# Designing a minibinder against a DUF4625 domain-containing protein

The target was a DUF4625 domain-containing protein from *Hyunsoonleella*.

Target sequence: MMSLKFITPLFLFILLFTHCANDDMPEEAVEIRLSNVSQFDYKNITVNSTNFEDLEAGKTSTYKTFDLAYRYGFVELEIDGATYTIQPIDYVGETPLKKGKYTYQIDANDSMEQYGKLILIFVED

Starting binder: QEMSEEERERYRRTEIEQRIGYELMKKVLAKFPEYAEMLRGPLPKEEFEKLPPELQEDLIRMREELKRRLEEALQQ

The two are predicted to dock like this:
């Protein structure tokens, strides 16, 4: 039978583990979510080496935490079994995002070109 | 209900920028294919400075060329 004293140490211990895990990601982390603003379902989504859940047309994902991110990102995803990609090109003098919440709105046009279909619109939340 | 003129211009600018950017980046990656994974996203200054000097110069030139081509395209 766990006493109130024993429950208190266990609760504090759990908070410390959770706090330590989240403290690798401080309270002012960079959080990015995706918004599928296209008519297509996105599958197998990767943004800057982070995997996101599949994202139906018109839906918005949960936030994920990034140590380092920018107004642009490398995006790769599948639509109807074909891979489409955004390759960013800003590598010098780019200012990292400050800690906060952001949305990458990802649209898709009717092009079938791997690098011509997707567009990323950056939004500060 | 309809996108504003400002929103359409922002969208068009972004689309042009991404297409020109890929065209230019493809040339850099053809010269330095071993750096393709590292160059999928922007680098911190410290990591950029560790790249081979020729690659650093090519990336700076690419950014400058992107700005010129984007400005030219937007003045059309």
């Amino acid at each position: 039978m766990m006493s109130l004293k024993f429950i208190t140490p266990l609760f504090l211990f759990i908070l410390l583990f959770t706090h330590c895990a989240n403290d690798d990601m401080p309270e002012e982390a960079v959080e990015i979510r995706l918004s599928n603003v296209s008519q297509f379902d996105y599958k197998n989504i990767t943004v800057n080496s982070t995997n996101f859940e599949d994202l139906e047309a018109g839906k918005t994902s949960t936030y994920k935490t990034f140590d380092l991110a920018y107004r642009y990102g490398f995006v790769e995803l599948e639509i109807d079994g074909a891979t489409y990609t955004i390759q960013p090109i800003d590598y010098v003098g780019e200012t990292p995002l400050k800690k906060g919440k952001y949305t990458y709105q990802i649209d898709a046009n009717d092009s079938m070109e791997q690098y011509g279909k997707l567009i990323l619109i950056f939004v500060e939340d | 209900q309809e996108m504003s003129e400002e929103e359409r211009e922002r969208y068009r600018r972004t689309e042009i920028e991404q297409r020109i950017g890929y065209e230019l980046m493809k040339k850099v990656l053809a010269k330095f294919p071993e750096y393709a994974e590292m160059l999928r996203g922007p680098l911190p200054k410290e990591e950029f400075e560790k790249l081979p000097p020729e690659l650093q110069e090519d990336l700076i030139r690419m950014r400058e060329e992107l700005k010129r081509r984007l400005e030219e395209a937007l003045q059309q």

All structures and binding effects described here were computed, and none was measured.

## Helix 1 and the target surface beneath it

Trial 1 combined Q18D and G21K in the binder's helix 1. Gln18 had hydrogen-bonded to the backbone of target Leu118 and Leu120 and packed against Ile86; Gly21 grazed target Ile89. The variant was predicted to be strongly affinity-lowering. No reliable binding arrangement emerged. Aspartate may be too short to replace glutamine, or lysine too bulky for glycine's place.

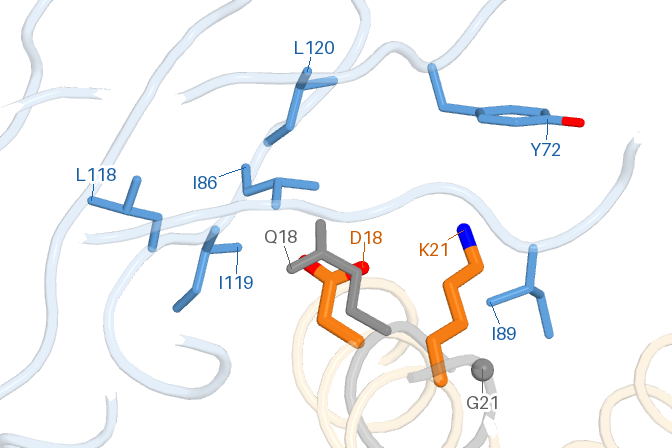
Q18D and G21K near target Ile86, Ile89, Leu118 and Leu120, with old side chains gray, new ones orange and target residues blue. The close-ups each come from a single predicted structure, whose polar contacts are dashed; the text goes by what most predictions agree on, which may be fewer bonds.

Trial 2 made R10W, where arginine had brushed target Ile121 and Phe122. Benchmarked against the template, the best design so far, it ranked lower for predicted binding. Tryptophan packed against Ile121, but the binder shifted and its Thr14 lost that same partner, suggesting that the ring displaced existing packing.

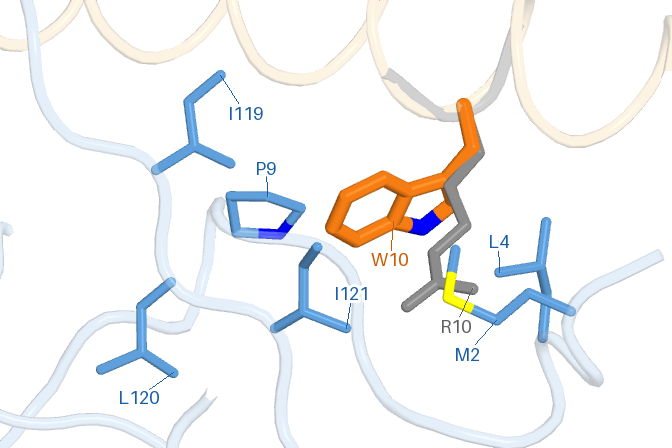
R10W near target Ile119, Leu120 and Ile121, with the old binder overlaid on the new pose.

Trial 3 made M25V in helix 1, where methionine had rested against target Gln87, Ile89 and Tyr91. Predicted affinity increased, and the variant became the template. Valine kept only the Tyr91 contact. A compact hydrophobic side chain may fit here with less loss of flexibility.

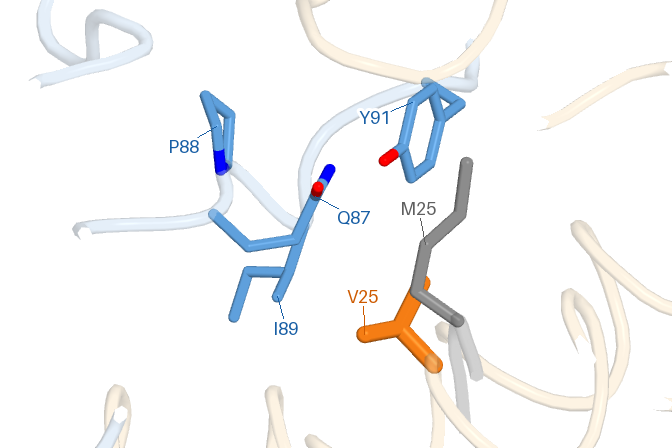
M25V beside target Gln87, Ile89 and Tyr91.

## The binder's loop and flanking helices

Trial 4 paired P44A in the loop with K67E in helix 3. Pro44 had skimmed target Leu68 and Tyr70, while Lys67 had no lasting partner. The variant was predicted to be affinity-enhancing, and both mutations entered the template. The Ala44 backbone hydrogen-bonded to target Tyr70, and binder Leu43 gained backbone bonds to target Asp90 and Gly93 and packing against Tyr91. Removing proline may have let the loop settle, although the charge reversal could also have contributed.

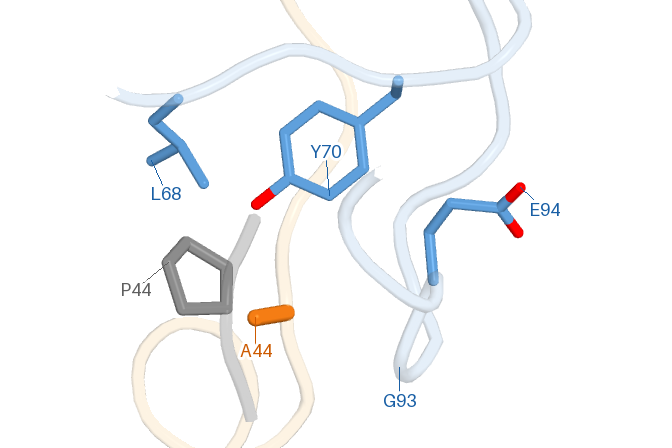
P44A near target Leu68, Tyr70, Gly93 and Glu94.

Trial 5 applied the reversions V25M and A44P. Val25 now contacted target Ile89 and Tyr91, and Ala44 bonded to target Tyr70. Against the template, the variant ranked far lower for predicted binding. Methionine regained target Gln87, but proline lost the Tyr70 bond, and binder Glu17 approached the like-charged target Asp90. Evidently Glu67 could not sustain the gains without the other mutations.

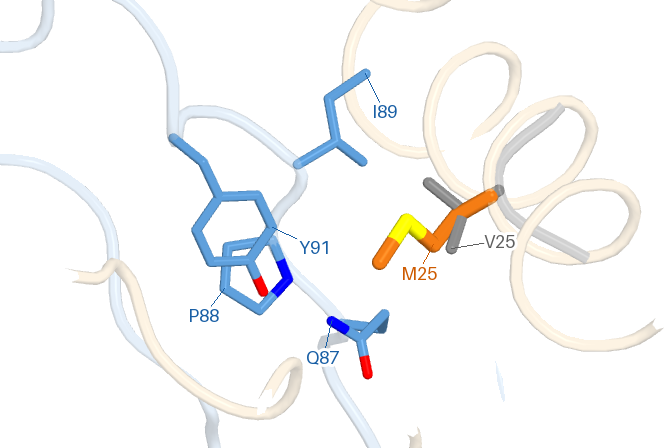
V25M beside target Gln87, Ile89 and Tyr91.

Trial 6 combined Q18Y and L43N. Gln18 had bonded to the backbone of target Leu118 and Leu120; Leu43 had paired backbones with target Asp90, Gly93 and Glu94 and leaned on Tyr91. Predicted affinity fell sharply. The binder shifted, tyrosine packed against target Ile86, Ile119 and Leu120, and Asn43 found no steady partner. The new packing apparently could not replace the lost hydrogen bonds.

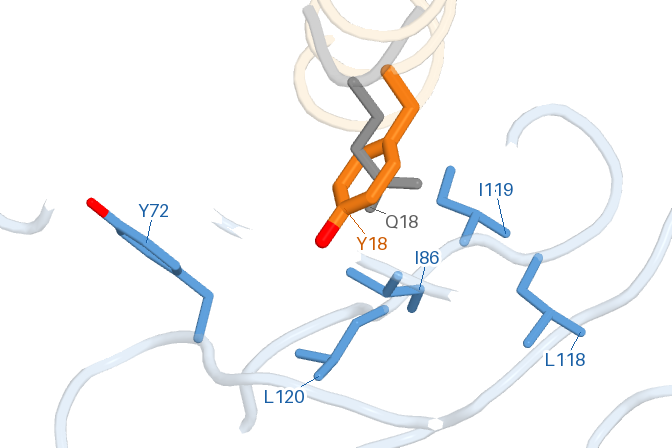
Q18Y among target Ile86, Leu118, Ile119 and Leu120.

Trial 7 joined A44T, at the bond to target Tyr70, with L66F, at a helix 3 contact with target Ile89. The variant was predicted to be strongly affinity-lowering. Phenylalanine retained Ile89, but threonine lost Tyr70, and binder Glu15 released target Asn109. Either larger side chain may have disturbed the fit.

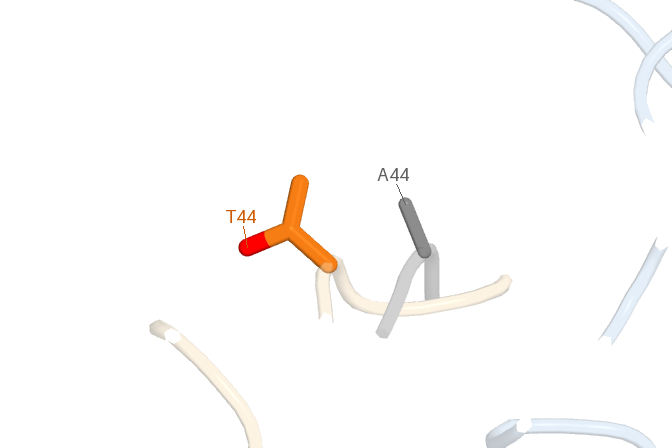
A44T, with the old binder overlaid on the new pose and no target residue close enough to draw.

Trial 8 made E17A and L39S. Glu17 had only grazed target Ile89; Leu39, in the loop, had packed against target Tyr91 and bonded through its backbone to Gln87 and Tyr91. The variant ranked well below the template for predicted binding. Alanine still grazed Ile89, while serine kept only the Tyr91 bond. Losing hydrophobic cover over that ring was a plausible cause.

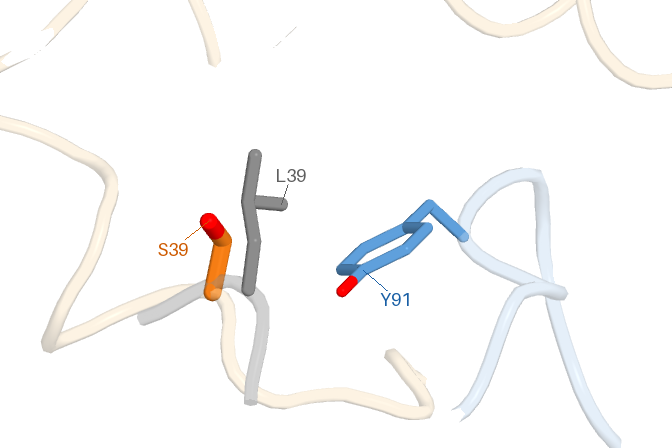
L39S beside target Tyr91.

## Around target Asp107 and Tyr91

Trial 9 combined Y11F and R19L in helix 1. Tyr11 had hydrogen-bonded to target Asp107 and packed against Ile119 and Ile121; Arg19 had lightly touched target Asn109, Glu113 and Gly116. Predicted affinity decreased. Leucine reached target Tyr115, but phenylalanine, lacking a hydroxyl, lost the Asp107 bond. Hydrogen bonds from binder Glu15 and Gln18 also broke, suggesting that these polar contacts support one another.

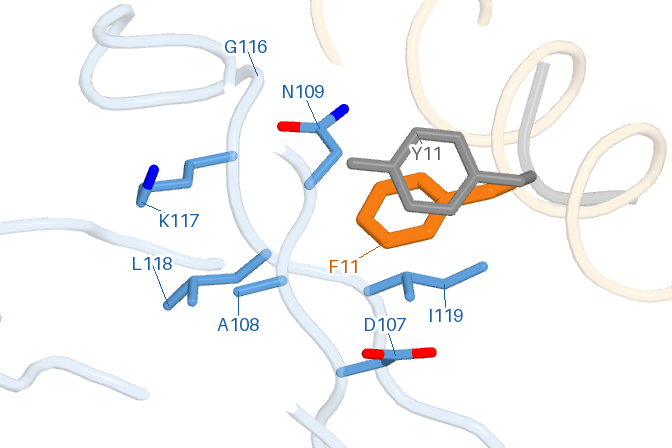
Y11F near target Asp107, Asn109 and Ile119, with the old binder overlaid on the new pose.

Trial 10 paired L39A, at the contacts with target Gln87 and Tyr91, with K45R in helix 2, where lysine had skimmed target Gly93 and Glu94. The variant was predicted to be affinity-lowering. Arginine bonded to the target's Val92 backbone, while alanine kept Tyr91 but lost Gln87. The smaller side chain may have seated the loop less firmly.

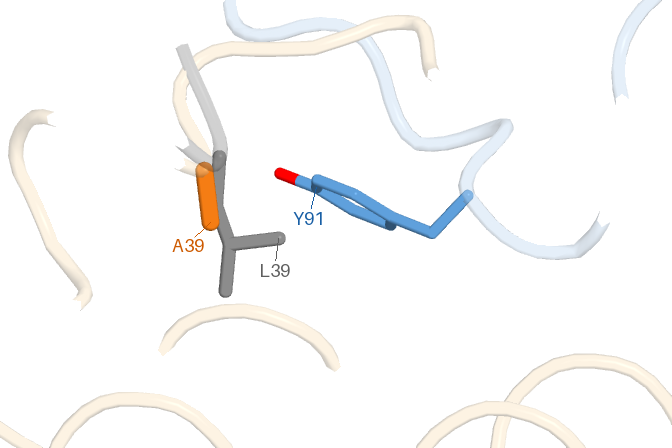
L39A beside target Tyr91.

Trial 11 made L59I and I60M in helix 3, where the original residues lay against target Tyr91 and Val92, respectively. The variant ranked below the template for predicted binding. Both contacts survived, but binder Leu43 and Ala44 lost backbone bonds to target Gly93 and Tyr70. The altered shapes may have nudged the neighboring loop.

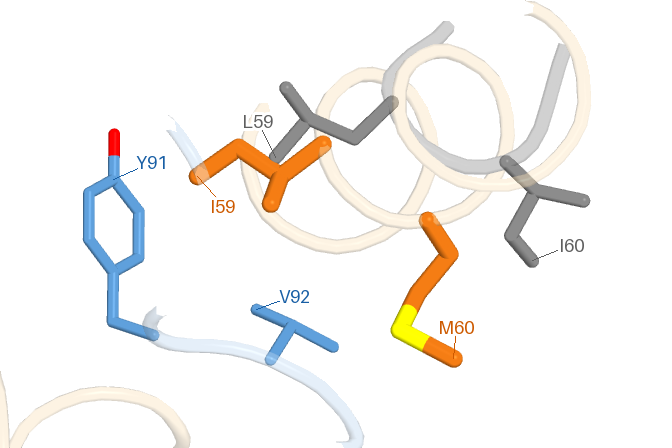
L59I and I60M against target Tyr91 and Val92.

Trial 12 combined E47K, at a helix 2 position without a stable partner, with L59A at target Tyr91. Predicted affinity dropped. Lysine remained unengaged, alanine scarcely reached Tyr91, and binder Val25 also lost that ring. The hydrophobic cluster had probably loosened.

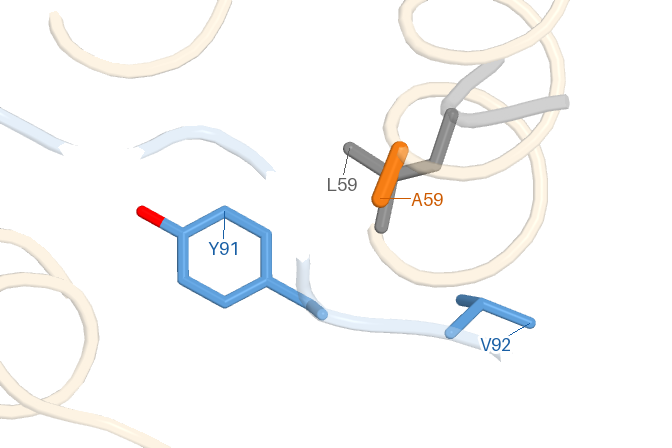
L59A near target Tyr91 and Val92.

Trial 13 made E15R and G21I in helix 1. Glu15 had bonded to target Asn109 and packed against Ile119; Gly21 lay just within reach of target Ile89. The variant was predicted to be strongly affinity-lowering. Arginine instead contacted target Gly116, isoleucine pressed against target Gln87 and Ile89, and binder Gln18 lost its usual backbone partners. As in trial 1, bulk at position 21 may have displaced the helix, though neither trial isolated it.

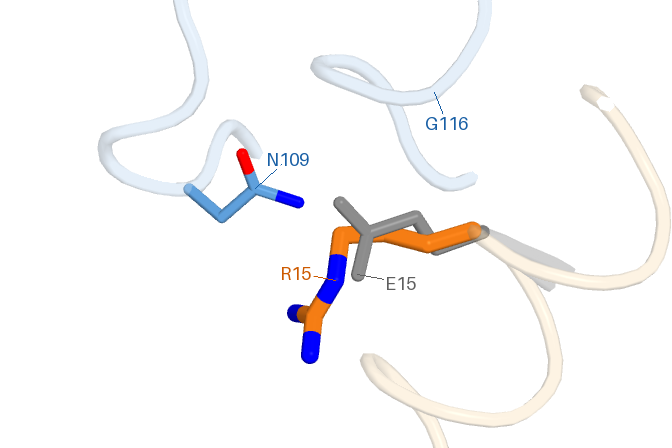
E15R near target Asn109 and Gly116, with the old binder overlaid on the new pose.

Trial 14 paired Y11W, at the bond to target Asp107, with R40H in the loop, where arginine contacted target Phe74 and Gln87. Compared with the template, it ranked lower for predicted binding. Histidine preserved both contacts. Tryptophan packed against target Asn109, Leu118 and Ile119 but lost the Asp107 bond, again pointing to the tyrosine hydroxyl.

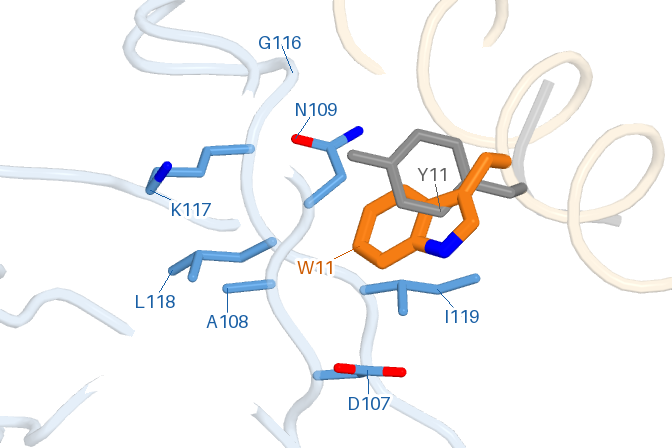
Y11W near target Asp107, Asn109, Leu118 and Ile119, with the old binder overlaid on the new pose.

Trial 15 made K26Q at a helix 1 position with no persistent target contact. Predicted affinity decreased. Glutamine made no steady contact either, so the contacts did not explain the result.

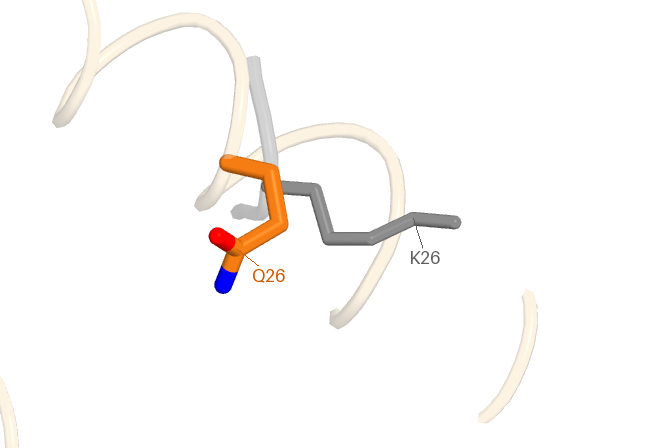
K26Q, with no target residue close enough to draw.

Trial 16 combined E15Q, at target Asn109 and Ile119, with L59V at target Tyr91. The variant was predicted to be affinity-lowering. Glutamine kept Ile119 but lost the Asn109 bond; valine kept Tyr91, but binder Ile60 left target Val92. Either the weaker hydrogen-bond acceptor or the shorter hydrophobic side chain could have been responsible.

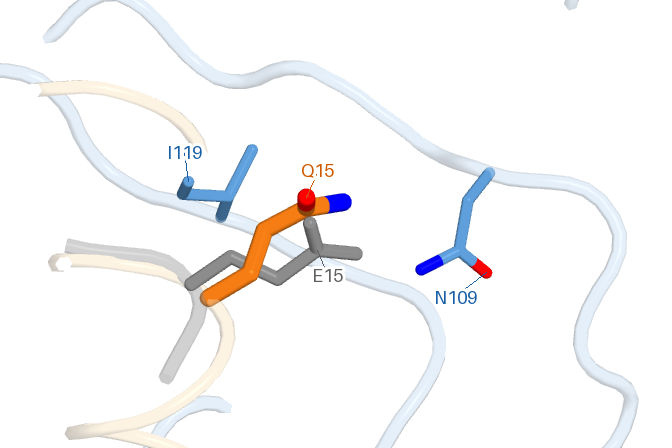
E15Q near target Asn109 and Ile119.

## Along the target's loop from Gln87 to Pro96

Trial 17 made E17R and I60R. Glu17 had brushed target Ile89, and Ile60 had packed against target Val92. Benchmarked against the template, the variant ranked higher for predicted binding, and both mutations were carried forward. Arg17 packed against Ile89 and formed a salt bridge with target Asp90, while Arg60 retained Val92. Charge complementarity was the likeliest explanation, although neither mutation was tested alone.

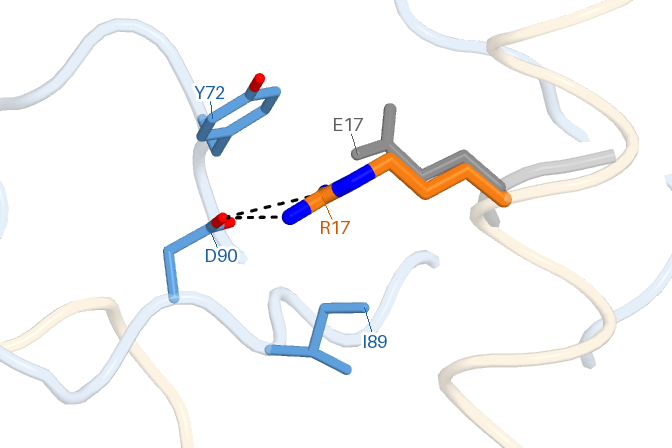
E17R near target Tyr72, Ile89 and Asp90.

Trial 18 joined R10E, on the fringe of target Ile121 and Phe122, with L39I at target Gln87 and Tyr91. Predicted affinity declined. Isoleucine preserved leucine's contacts, glutamate had no steady partner, and binder Ala44 lost target Pro96. These small changes left the cause uncertain, though added negative charge may suit this acidic target poorly.

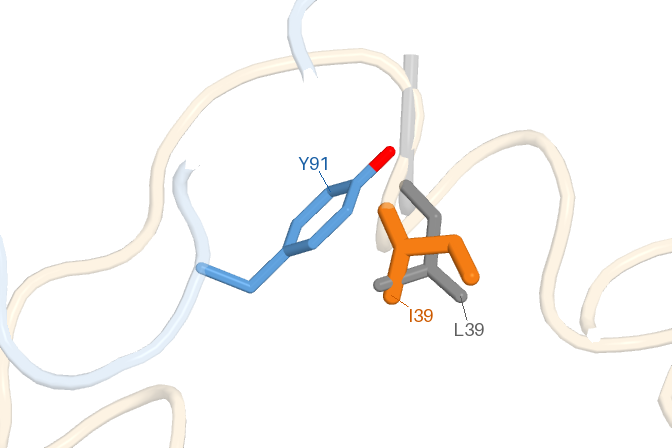
L39I beside target Tyr91.

Trial 19 combined Y22W and A44P. Tyr22, in helix 1, had packed against target Gln87 and Tyr115; Ala44 had bonded to target Tyr70 and contacted Pro96. The variant was predicted to be roughly affinity-preserving, and the template was retained. Tryptophan kept both partners, while proline lost the Tyr70 bond. Either that bond was dispensable here or the larger ring compensated.

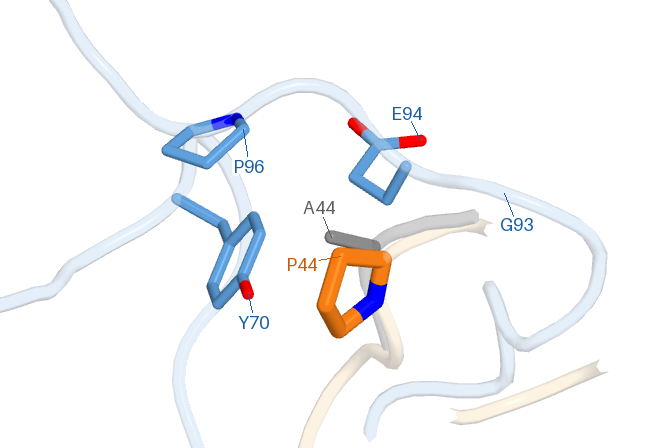
A44P near target Tyr70, Gly93, Glu94 and Pro96.

## What the target wants from a binder

The best design came from trial 17 and carried E17R, M25V, P44A, I60R and K67E. Its predicted binding far exceeded that of the starting binder, and its interface was modelled with confidence.

Final binder: QEMSEEERERYRRTEIRQRIGYELVKKVLAKFPEYAEMLRGPLAKEEFEKLPPELQEDLRRMREELERRLEEALQQ

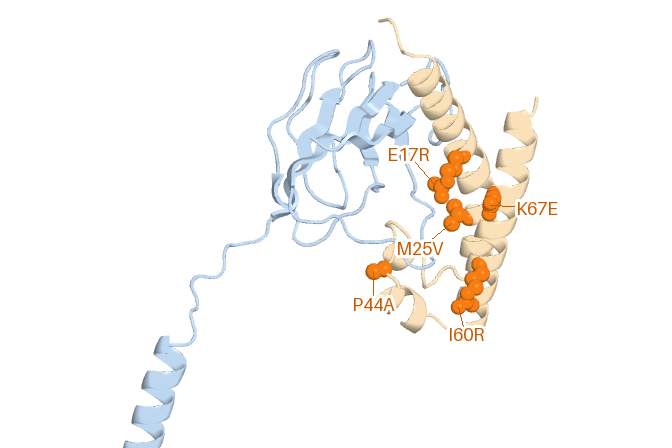
The final complex, with the target pale blue, the binder pale orange and side chains that differ from the start shown as orange spheres.

Along helix 1, the predictions favored precise hydrogen bonding: Tyr11 to target Asp107, Glu15 to target Asn109, and Gln18 to the backbone of target Leu118 and Leu120. They also favored arginine at position 17, opposite target Asp90, and an aromatic residue at 22, against target Tyr115.

Around target Ile89 and Tyr91, they favored a fitted hydrophobic cluster, with compact valine at binder position 25 and leucines at 39, 43 and 59. The binder's loop also lay backbone to backbone with target Asp90, Gly93 and Glu94, with alanine a suitable choice at position 44.

The predictions argued against trading hydrogen bonds for aromatic packing, enlarging binder Gly21, shrinking the leucines around target Tyr91, and replacing binder Arg10 or Lys26. Most of these preferences came from paired mutations, so their assignment to single positions remains an inference.